Scientist: The starting design is a 93-residue minibinder against an ErfK/YbiS/YcfS/YnhG family protein from Fluviicola.

The target reads: MNKHYLFIVLVFIGACSLQESPKSILDTSASEVLLPESDYDSTRLELTLLQQLKSLKTYIKSKNGAYSNQKAILIDMKIPSKYFRLFVVDLKTDKILSKGLCSHGSGSEIAGTDSLQFSNTPNSYMTSLGMYKVGSAYQGSFGKSYRLIGLEKSNDKAIARAIVLHRYSCVPDEEQFYPICNSLGCAMLSENYFEELIPLIDSESKPMILKIYY

The binder reads: MKLIEKMKKNFELVKNKEEFLHVMKRYLFLVELQMEVDPNWKKDKELKEFLKKQHELVFVEGEKIKSEEEQKEIMKEFVEKVAKIFKKYGEKQ

In silico complex, binder last:
Amino acid sequence: MNKHYLFIVLVFIGACSLQESPKSILDTSASEVLLPESDYDSTRLELTLLQQLKSLKTYIKSKNGAYSNQKAILIDMKIPSKYFRLFVVDLKTDKILSKGLCSHGSGSEIAGTDSLQFSNTPNSYMTSLGMYKVGSAYQGSFGKSYRLIGLEKSNDKAIARAIVLHRYSCVPDEEQFYPICNSLGCAMLSENYFEELIPLIDSESKPMILKIYY
Amino acid sequence: MKLIEKMKKNFELVKNKEEFLHVMKRYLFLVELQMEVDPNWKKDKELKEFLKKQHELVFVEGEKIKSEEEQKEIMKEFVEKVAKIFKKYGEKQ
């Protein structure tokens, strides 16, 4: 990250009587997302998140107050399901307010690989990428849930497919060694994390955007 | 369908007891989820009883006594049962 000719400068000269050059101006501690150590590239994931936030803010601005400009939900499907990959983000500061585990559709898994596939096709059991409006709450088979309304061609069958944001007991609270349980296409969360998410959604005067990307 | 083929492939990739239990739990939860959303699956008493037995095997007994041969037989029976349920109710849609 910071590569000031540390050893060359320090060795030669001590002329820079800096401390060993933590190159403090390049320290990025403020907005760093702390992902667990894994077989995963956290720097790339952070950059992707920031790109998605920029695009999402542009979309929200273009919609003249139809959606919350305070918070959004982002789900990064490049992150394995065993790690936190749902992020509630403050759109003013780009800071992560909370994070949790989130399932993907069983159809999205490709046996023998870590890659996922996606589809809007009914009965594919696949997650569909894109922006969703977080709709009104309702009581369903899994308790309080939120309908997800697709806003793009890639996910515009979400209502017909009954794609919702809901809890399910198989989703644990903490990161796992193995991938978590799969859904039939819905975004499933743990029971405890879903309880934390409810006030974040319900406090908004405008519908939140939820974006699933890969 | 692609679900049965994926299940078979994922079961073939199991290398030890820990992976066996984990993959079984994932598919057990998935079939239960399908039961919650599909009325024909939900009414199937034979399937419900089968899943109850699988829960006992995997969540209560699974940590103690599963030889490699037992694991393969459990996975085979699960695949056959799920495939039969798909055939019985069809792939409507």

How does it sit?

Colleague: Structures and binding changes here are all computed, not measured in a lab. The binder's second helix lies across target loops. Its Glu18 and His22 meet the target's Tyr178, its Arg26 forms a salt bridge with Glu109, and its Leu33 nestles among Phe142, Tyr168, Ser183, Leu184 and Met188. From the first helix, Lys6 hydrogen-bonds to target backbone.

Scientist: Binder Gln34 grazes the target's Tyr125 and Leu184. How does methionine in place of Gln34 alter the interaction?

Colleague: The predicted interaction is enhanced, and this becomes the current lead. The pose shifts and Met34 settles against both residues. A flexible nonpolar chain probably suits that ring and leucine better than an amide.

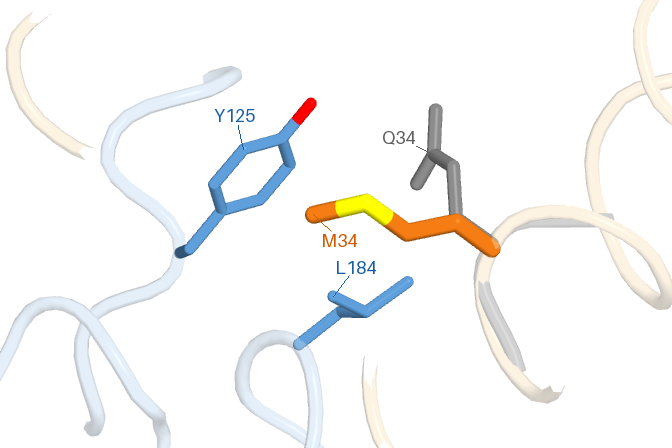
Methionine in place of Gln34 beside target Tyr125 and Leu184, with the old side chain gray, the new one orange and target residues blue. Throughout, dashed lines are the polar contacts of just the one model drawn; the description keeps to bonds found in a majority of the models.

Scientist: Is a variant with valine in place of Glu18 and lysine in place of Phe29 worse than the current lead? Glu18 rests on target Tyr178, and Phe29 on Cys170 and Cys181.

Colleague: Yes, it is predicted to be worse. Val18 keeps Tyr178, but Lys29 reaches only Cys170. As the pose shifts, binder Leu3 meets target Tyr125 and binder Lys6 loses its hydrogen bond to Ser106. Either substitution could be responsible.

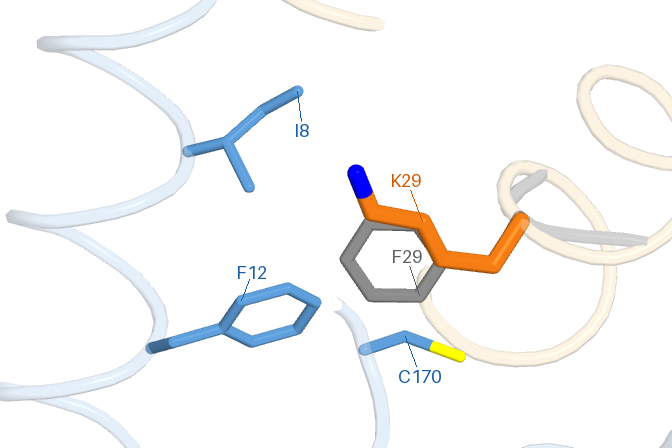
Lysine in place of Phe29 with target Ile8, Phe12 and Cys170, the old binder overlaid on the new pose.

Scientist: Is binding lost with histidine in place of Lys6 and leucine in place of Phe29? Lys6 hydrogen-bonds to the target backbone at Ser106, Gly107 and Glu109, while Phe29 covers the cysteines.

Colleague: Yes, predicted binding declines. His6 merely leans on Gly107, and Leu29 loses Cys181. The pose moves, and binder Gln93 gains a backbone hydrogen bond to target Asn123. Histidine may lack lysine's reach, though the substitutions can't be separated.

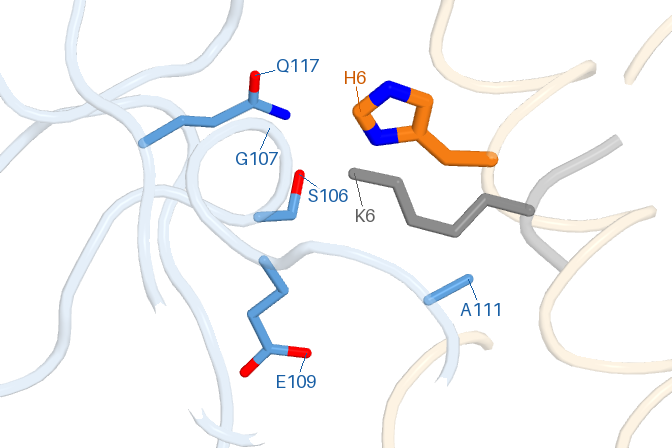
Histidine in place of Lys6, with target Ser106, Gly107, Glu109, Ala111 and Gln117.

Scientist: What about phenylalanine in place of Leu3 and valine in place of Glu91? Neither original residue steadily touches the target.

Colleague: The modelled interaction is enhanced, so both carry forward with Met34 as the current lead. In a shifted pose, Phe3 lies against target Tyr125 and Val91 brushes it. Contact between aromatic rings is a plausible reason, but neither substitution appears alone.

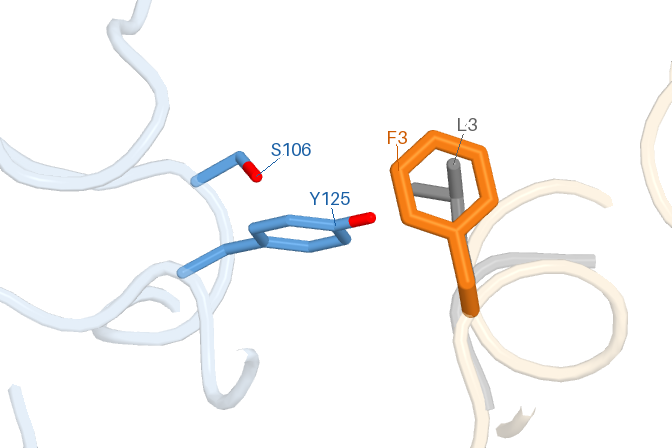
Phenylalanine in place of Leu3, with target Ser106 and Tyr125.

Scientist: Does the variant with methionine in place of Asn10 and glutamate in place of Ala83 bind worse? Asn10 skims target Ala111, and Ala83 has no lasting target contact.

Colleague: Yes, it is expected to be worse. Met10 makes fuller contact with Ala111, and Glu83 stays off the target, so the contacts don't explain the decline.

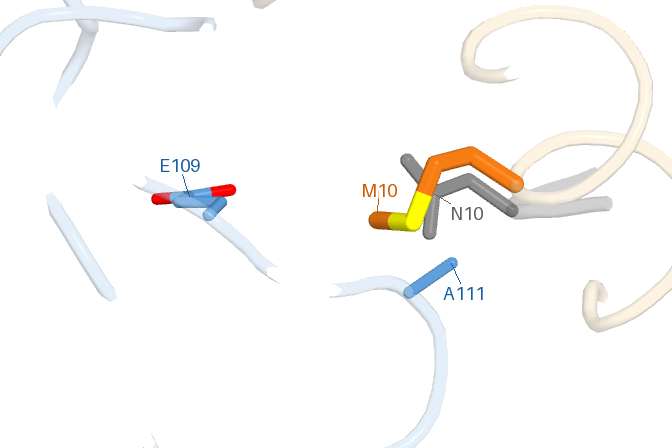
Methionine in place of Asn10, with target Glu109 and Ala111.

Scientist: Binder Val60 sits away from the interface. Is binding lost with glutamate in place of Val60?

Colleague: No, it's predicted to be preserved. Glu60 also stays clear, presumably keeping its charge out of play. The current lead stands.

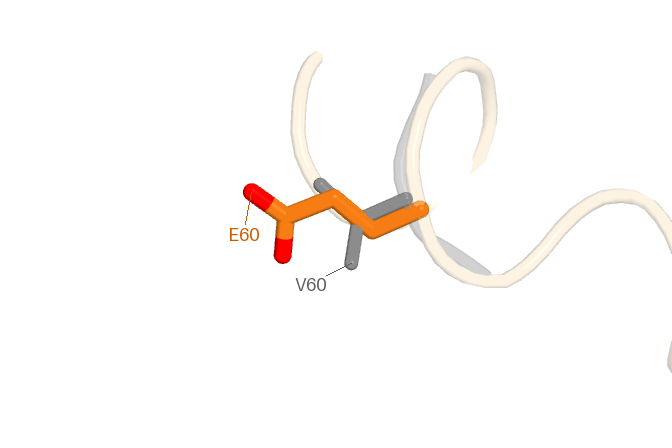
Glutamate in place of Val60, with no target residue close enough to draw.

Scientist: How does methionine in place of Asn10, with alanine in place of Met35, alter the interaction? Asn10 brushes target Ala111, and Met35 holds no steady target contact.

Colleague: The computed interaction is essentially unaltered, so neither is kept. Met10 again rests on Ala111, and Ala35 stays clear. That hints that Glu83 caused the earlier decline.

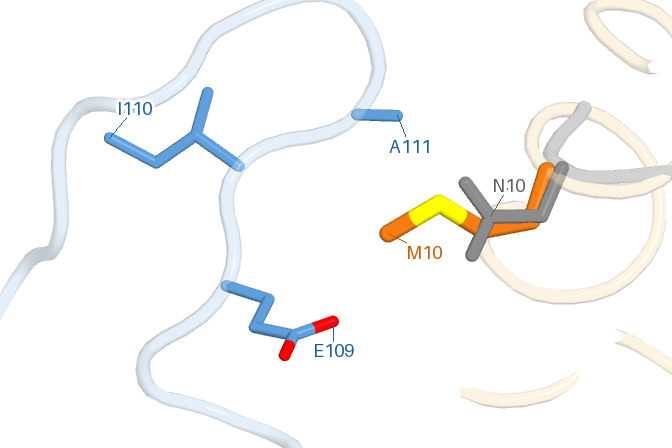
Methionine in place of Asn10, with target Glu109, Ile110 and Ala111.

Scientist: Is the variant with histidine in place of Lys17 and isoleucine in place of Leu28 worse? Both positions are on the binder's second helix, without firm target contacts.

Colleague: No, it is about equivalent in the prediction. Neither new side chain engages the target, which is probably why. The current lead stays.

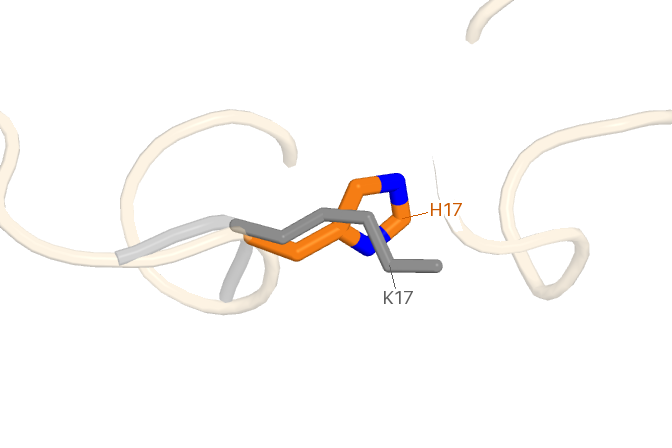
Histidine in place of Lys17, with no target residue near enough to show.

Scientist: And is binding lost with just isoleucine in place of Leu28, that same noncontacting residue?

Colleague: No, modelled binding is preserved, and the current lead is unchanged. Ile28 stays off the target, so the paired result is unlikely to hide opposing effects.

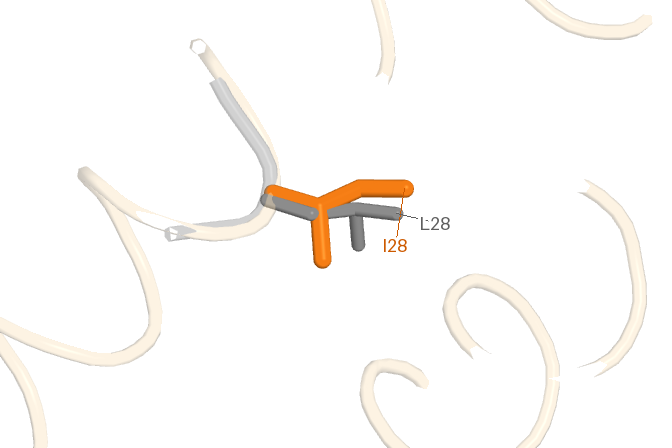
Isoleucine in place of Leu28, with no target residue within drawing range.

Scientist: What happens with methionine in place of Asn10 and asparagine in place of Asp38? Asn10 grazes target Ala111, while Asp38, in a binder loop, makes no regular target contact.

Colleague: The predicted interaction hardly changes, and neither carries forward. Met10 meets Ala111 and Asn38 stays clear. Covering so small a side chain seems to offer little.

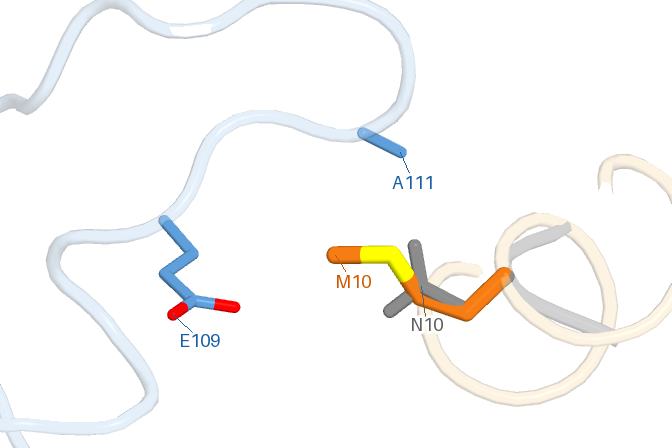
Methionine in place of Asn10 with target Glu109 and Ala111, the old binder overlaid on the new pose.

Scientist: Is the variant with lysine in place of Asn10 and aspartate in place of Phe29 worse? The originals brush target Ala111 and cover Cys170 and Cys181, respectively.

Colleague: No, it is computed to be about equivalent, so the current lead remains. Lys10 contacts Ala111 and forms a salt bridge with target Glu109, while Asp29 keeps both cysteines. A ring appears dispensable here, although the salt bridge could be masking a cost.

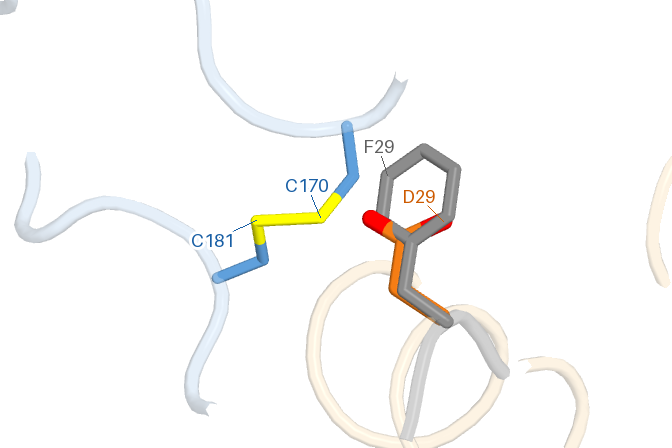
Aspartate in place of Phe29, with target Cys170 and Cys181.

Scientist: Binder Arg26 pairs with target Glu109 and hydrogen-bonds to Asn182 and the Ile180 backbone. Is binding lost with leucine in place of Arg26?

Colleague: Yes, predicted binding declines. Leu26 only rests against target Cys181. With no charge or side-chain hydrogen-bond donors, it cannot replace arginine's polar network, which likely explains the loss.

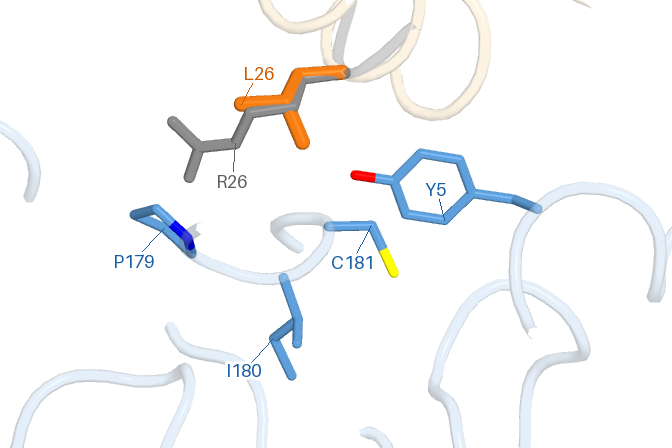
Leucine in place of Arg26 with target Tyr5, Pro179, Ile180 and Cys181, the old binder overlaid on the new pose.

Scientist: How do leucine in place of Asn10 and tryptophan in place of His22 alter the interaction? Asn10 skims target Ala111. His22 lies on Tyr178 and Pro179, hydrogen-bonding to the proline's backbone.

Colleague: The modelled interaction is greatly diminished. Trp22 keeps those contacts and adds the target's Ile25, Leu26 and Ser29. The pose shifts, with binder Leu10 and Leu13 meeting Ile25, Lys6 lying against Glu109, and Glu19 hydrogen-bonding to Ser24. The bulky ring may favor a poorer arrangement involving the target's N-terminal region, but Leu10 could share the blame.

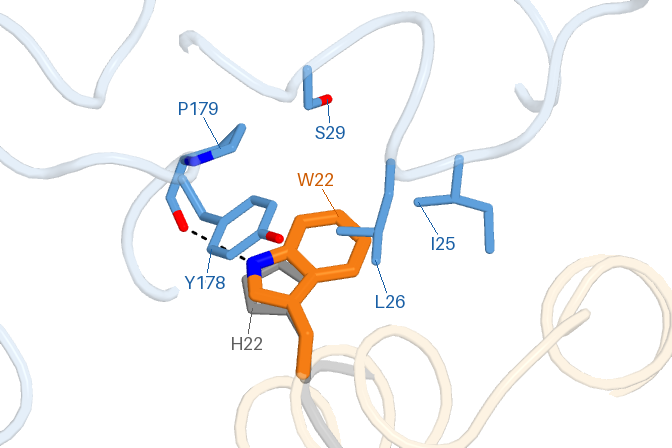
Tryptophan in place of His22 with target Ile25, Leu26, Ser29, Tyr178 and Pro179, the old binder overlaid on the new pose.

Scientist: In the current lead, Glu18 lies on target Tyr178 and hydrogen-bonds to it. Is the variant with lysine in place of Glu18 worse?

Colleague: No, it is expected to be about equivalent, and isn't kept. Lys18 loses the hydrogen bond but still rests on the ring, suggesting that neither the bond nor the negative charge is essential.

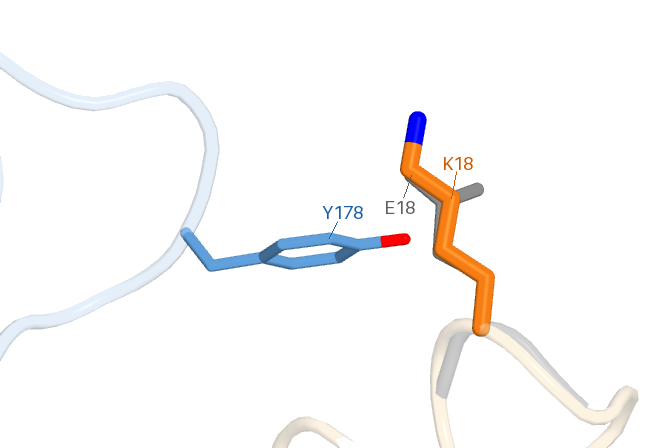
Lysine in place of Glu18, with target Tyr178.

Scientist: Is binding lost with isoleucine in place of Phe29, which covers target Cys170 and Cys181?

Colleague: No, it's preserved in the prediction, leaving the current lead in place. Ile29 touches both cysteines, as aspartate did. The lysine and leucine variants lost Cys181 and fared worse, so reaching both may matter, though each carried another substitution.

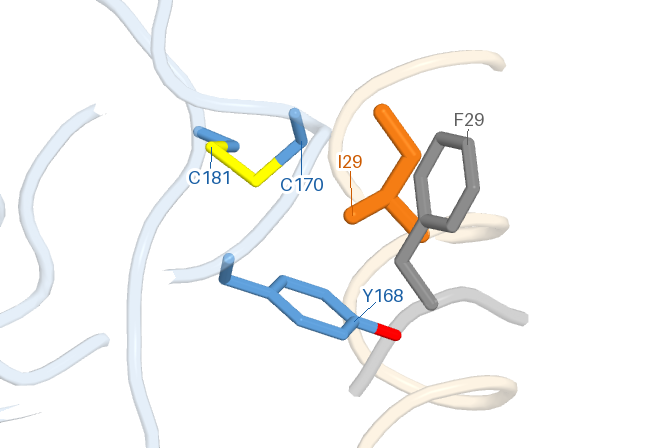
Isoleucine in place of Phe29, with target Tyr168, Cys170 and Cys181.

Scientist: What do methionine in place of Arg26 and arginine in place of Val37 do? Arg26 bonds with target Glu109, Ile180 and Asn182, and Val37 rests on Phe142.

Colleague: The computed interaction is diminished. The pose shifts, and Met26 lies against target Ile180 and Cys181 without the polar bonds. Arg37 leaves Phe142 and only grazes Arg161 and Leu184. This fits the leucine result at position 26, though Arg37 may contribute.

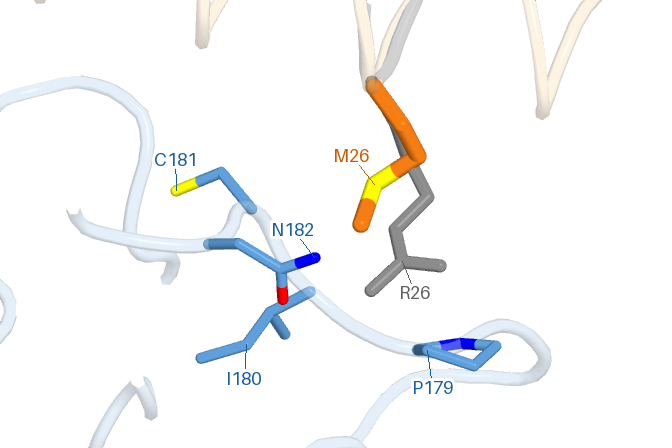
Methionine in place of Arg26 with target Pro179, Ile180, Cys181 and Asn182, the old binder overlaid on the new pose.

Scientist: Which design comes out best overall?

Colleague: The one carrying Phe3, Met34 and Val91. It is predicted to bind better than the start, with a confidently modelled interface.

Its sequence is: MKFIEKMKKNFELVKNKEEFLHVMKRYLFLVELMMEVDPNWKKDKELKEFLKKQHELVFVEGEKIKSEEEQKEIMKEFVEKVAKIFKKYGVKQ

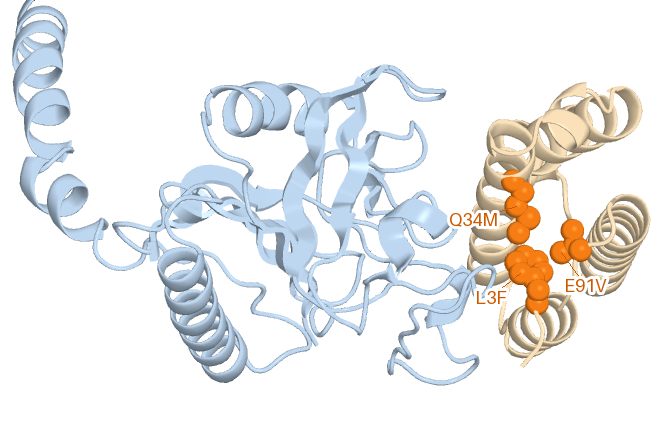
The whole final complex, with the target pale blue, the binder pale orange and side chains that differ from the start as orange spheres.

Scientist: So what does this target want from a binder?

Colleague: The predictions favor nonpolar cover for the target's Tyr125 and Leu184, from methionine at binder position 34 and probably phenylalanine at 3. They favor arginine at 26, bonding with target Glu109, Ile180 and Asn182. Lysine at 6, which reaches target backbone, and histidine at 22, against Tyr178 and Pro179, look worth keeping, though neither was changed alone. Binder Leu30 and Leu33 supply further hydrophobic contact, untested by substitution, with Glu36 and Val37 against target Phe142.

Position 29 seems flexible provided it reaches both target cysteines, position 18 accepts either charge, and extra contact from position 10 brings no evident gain. The predictions argue against nonpolar replacements for Arg26 and, less certainly, against a bulky ring at 22 or arginine at 37.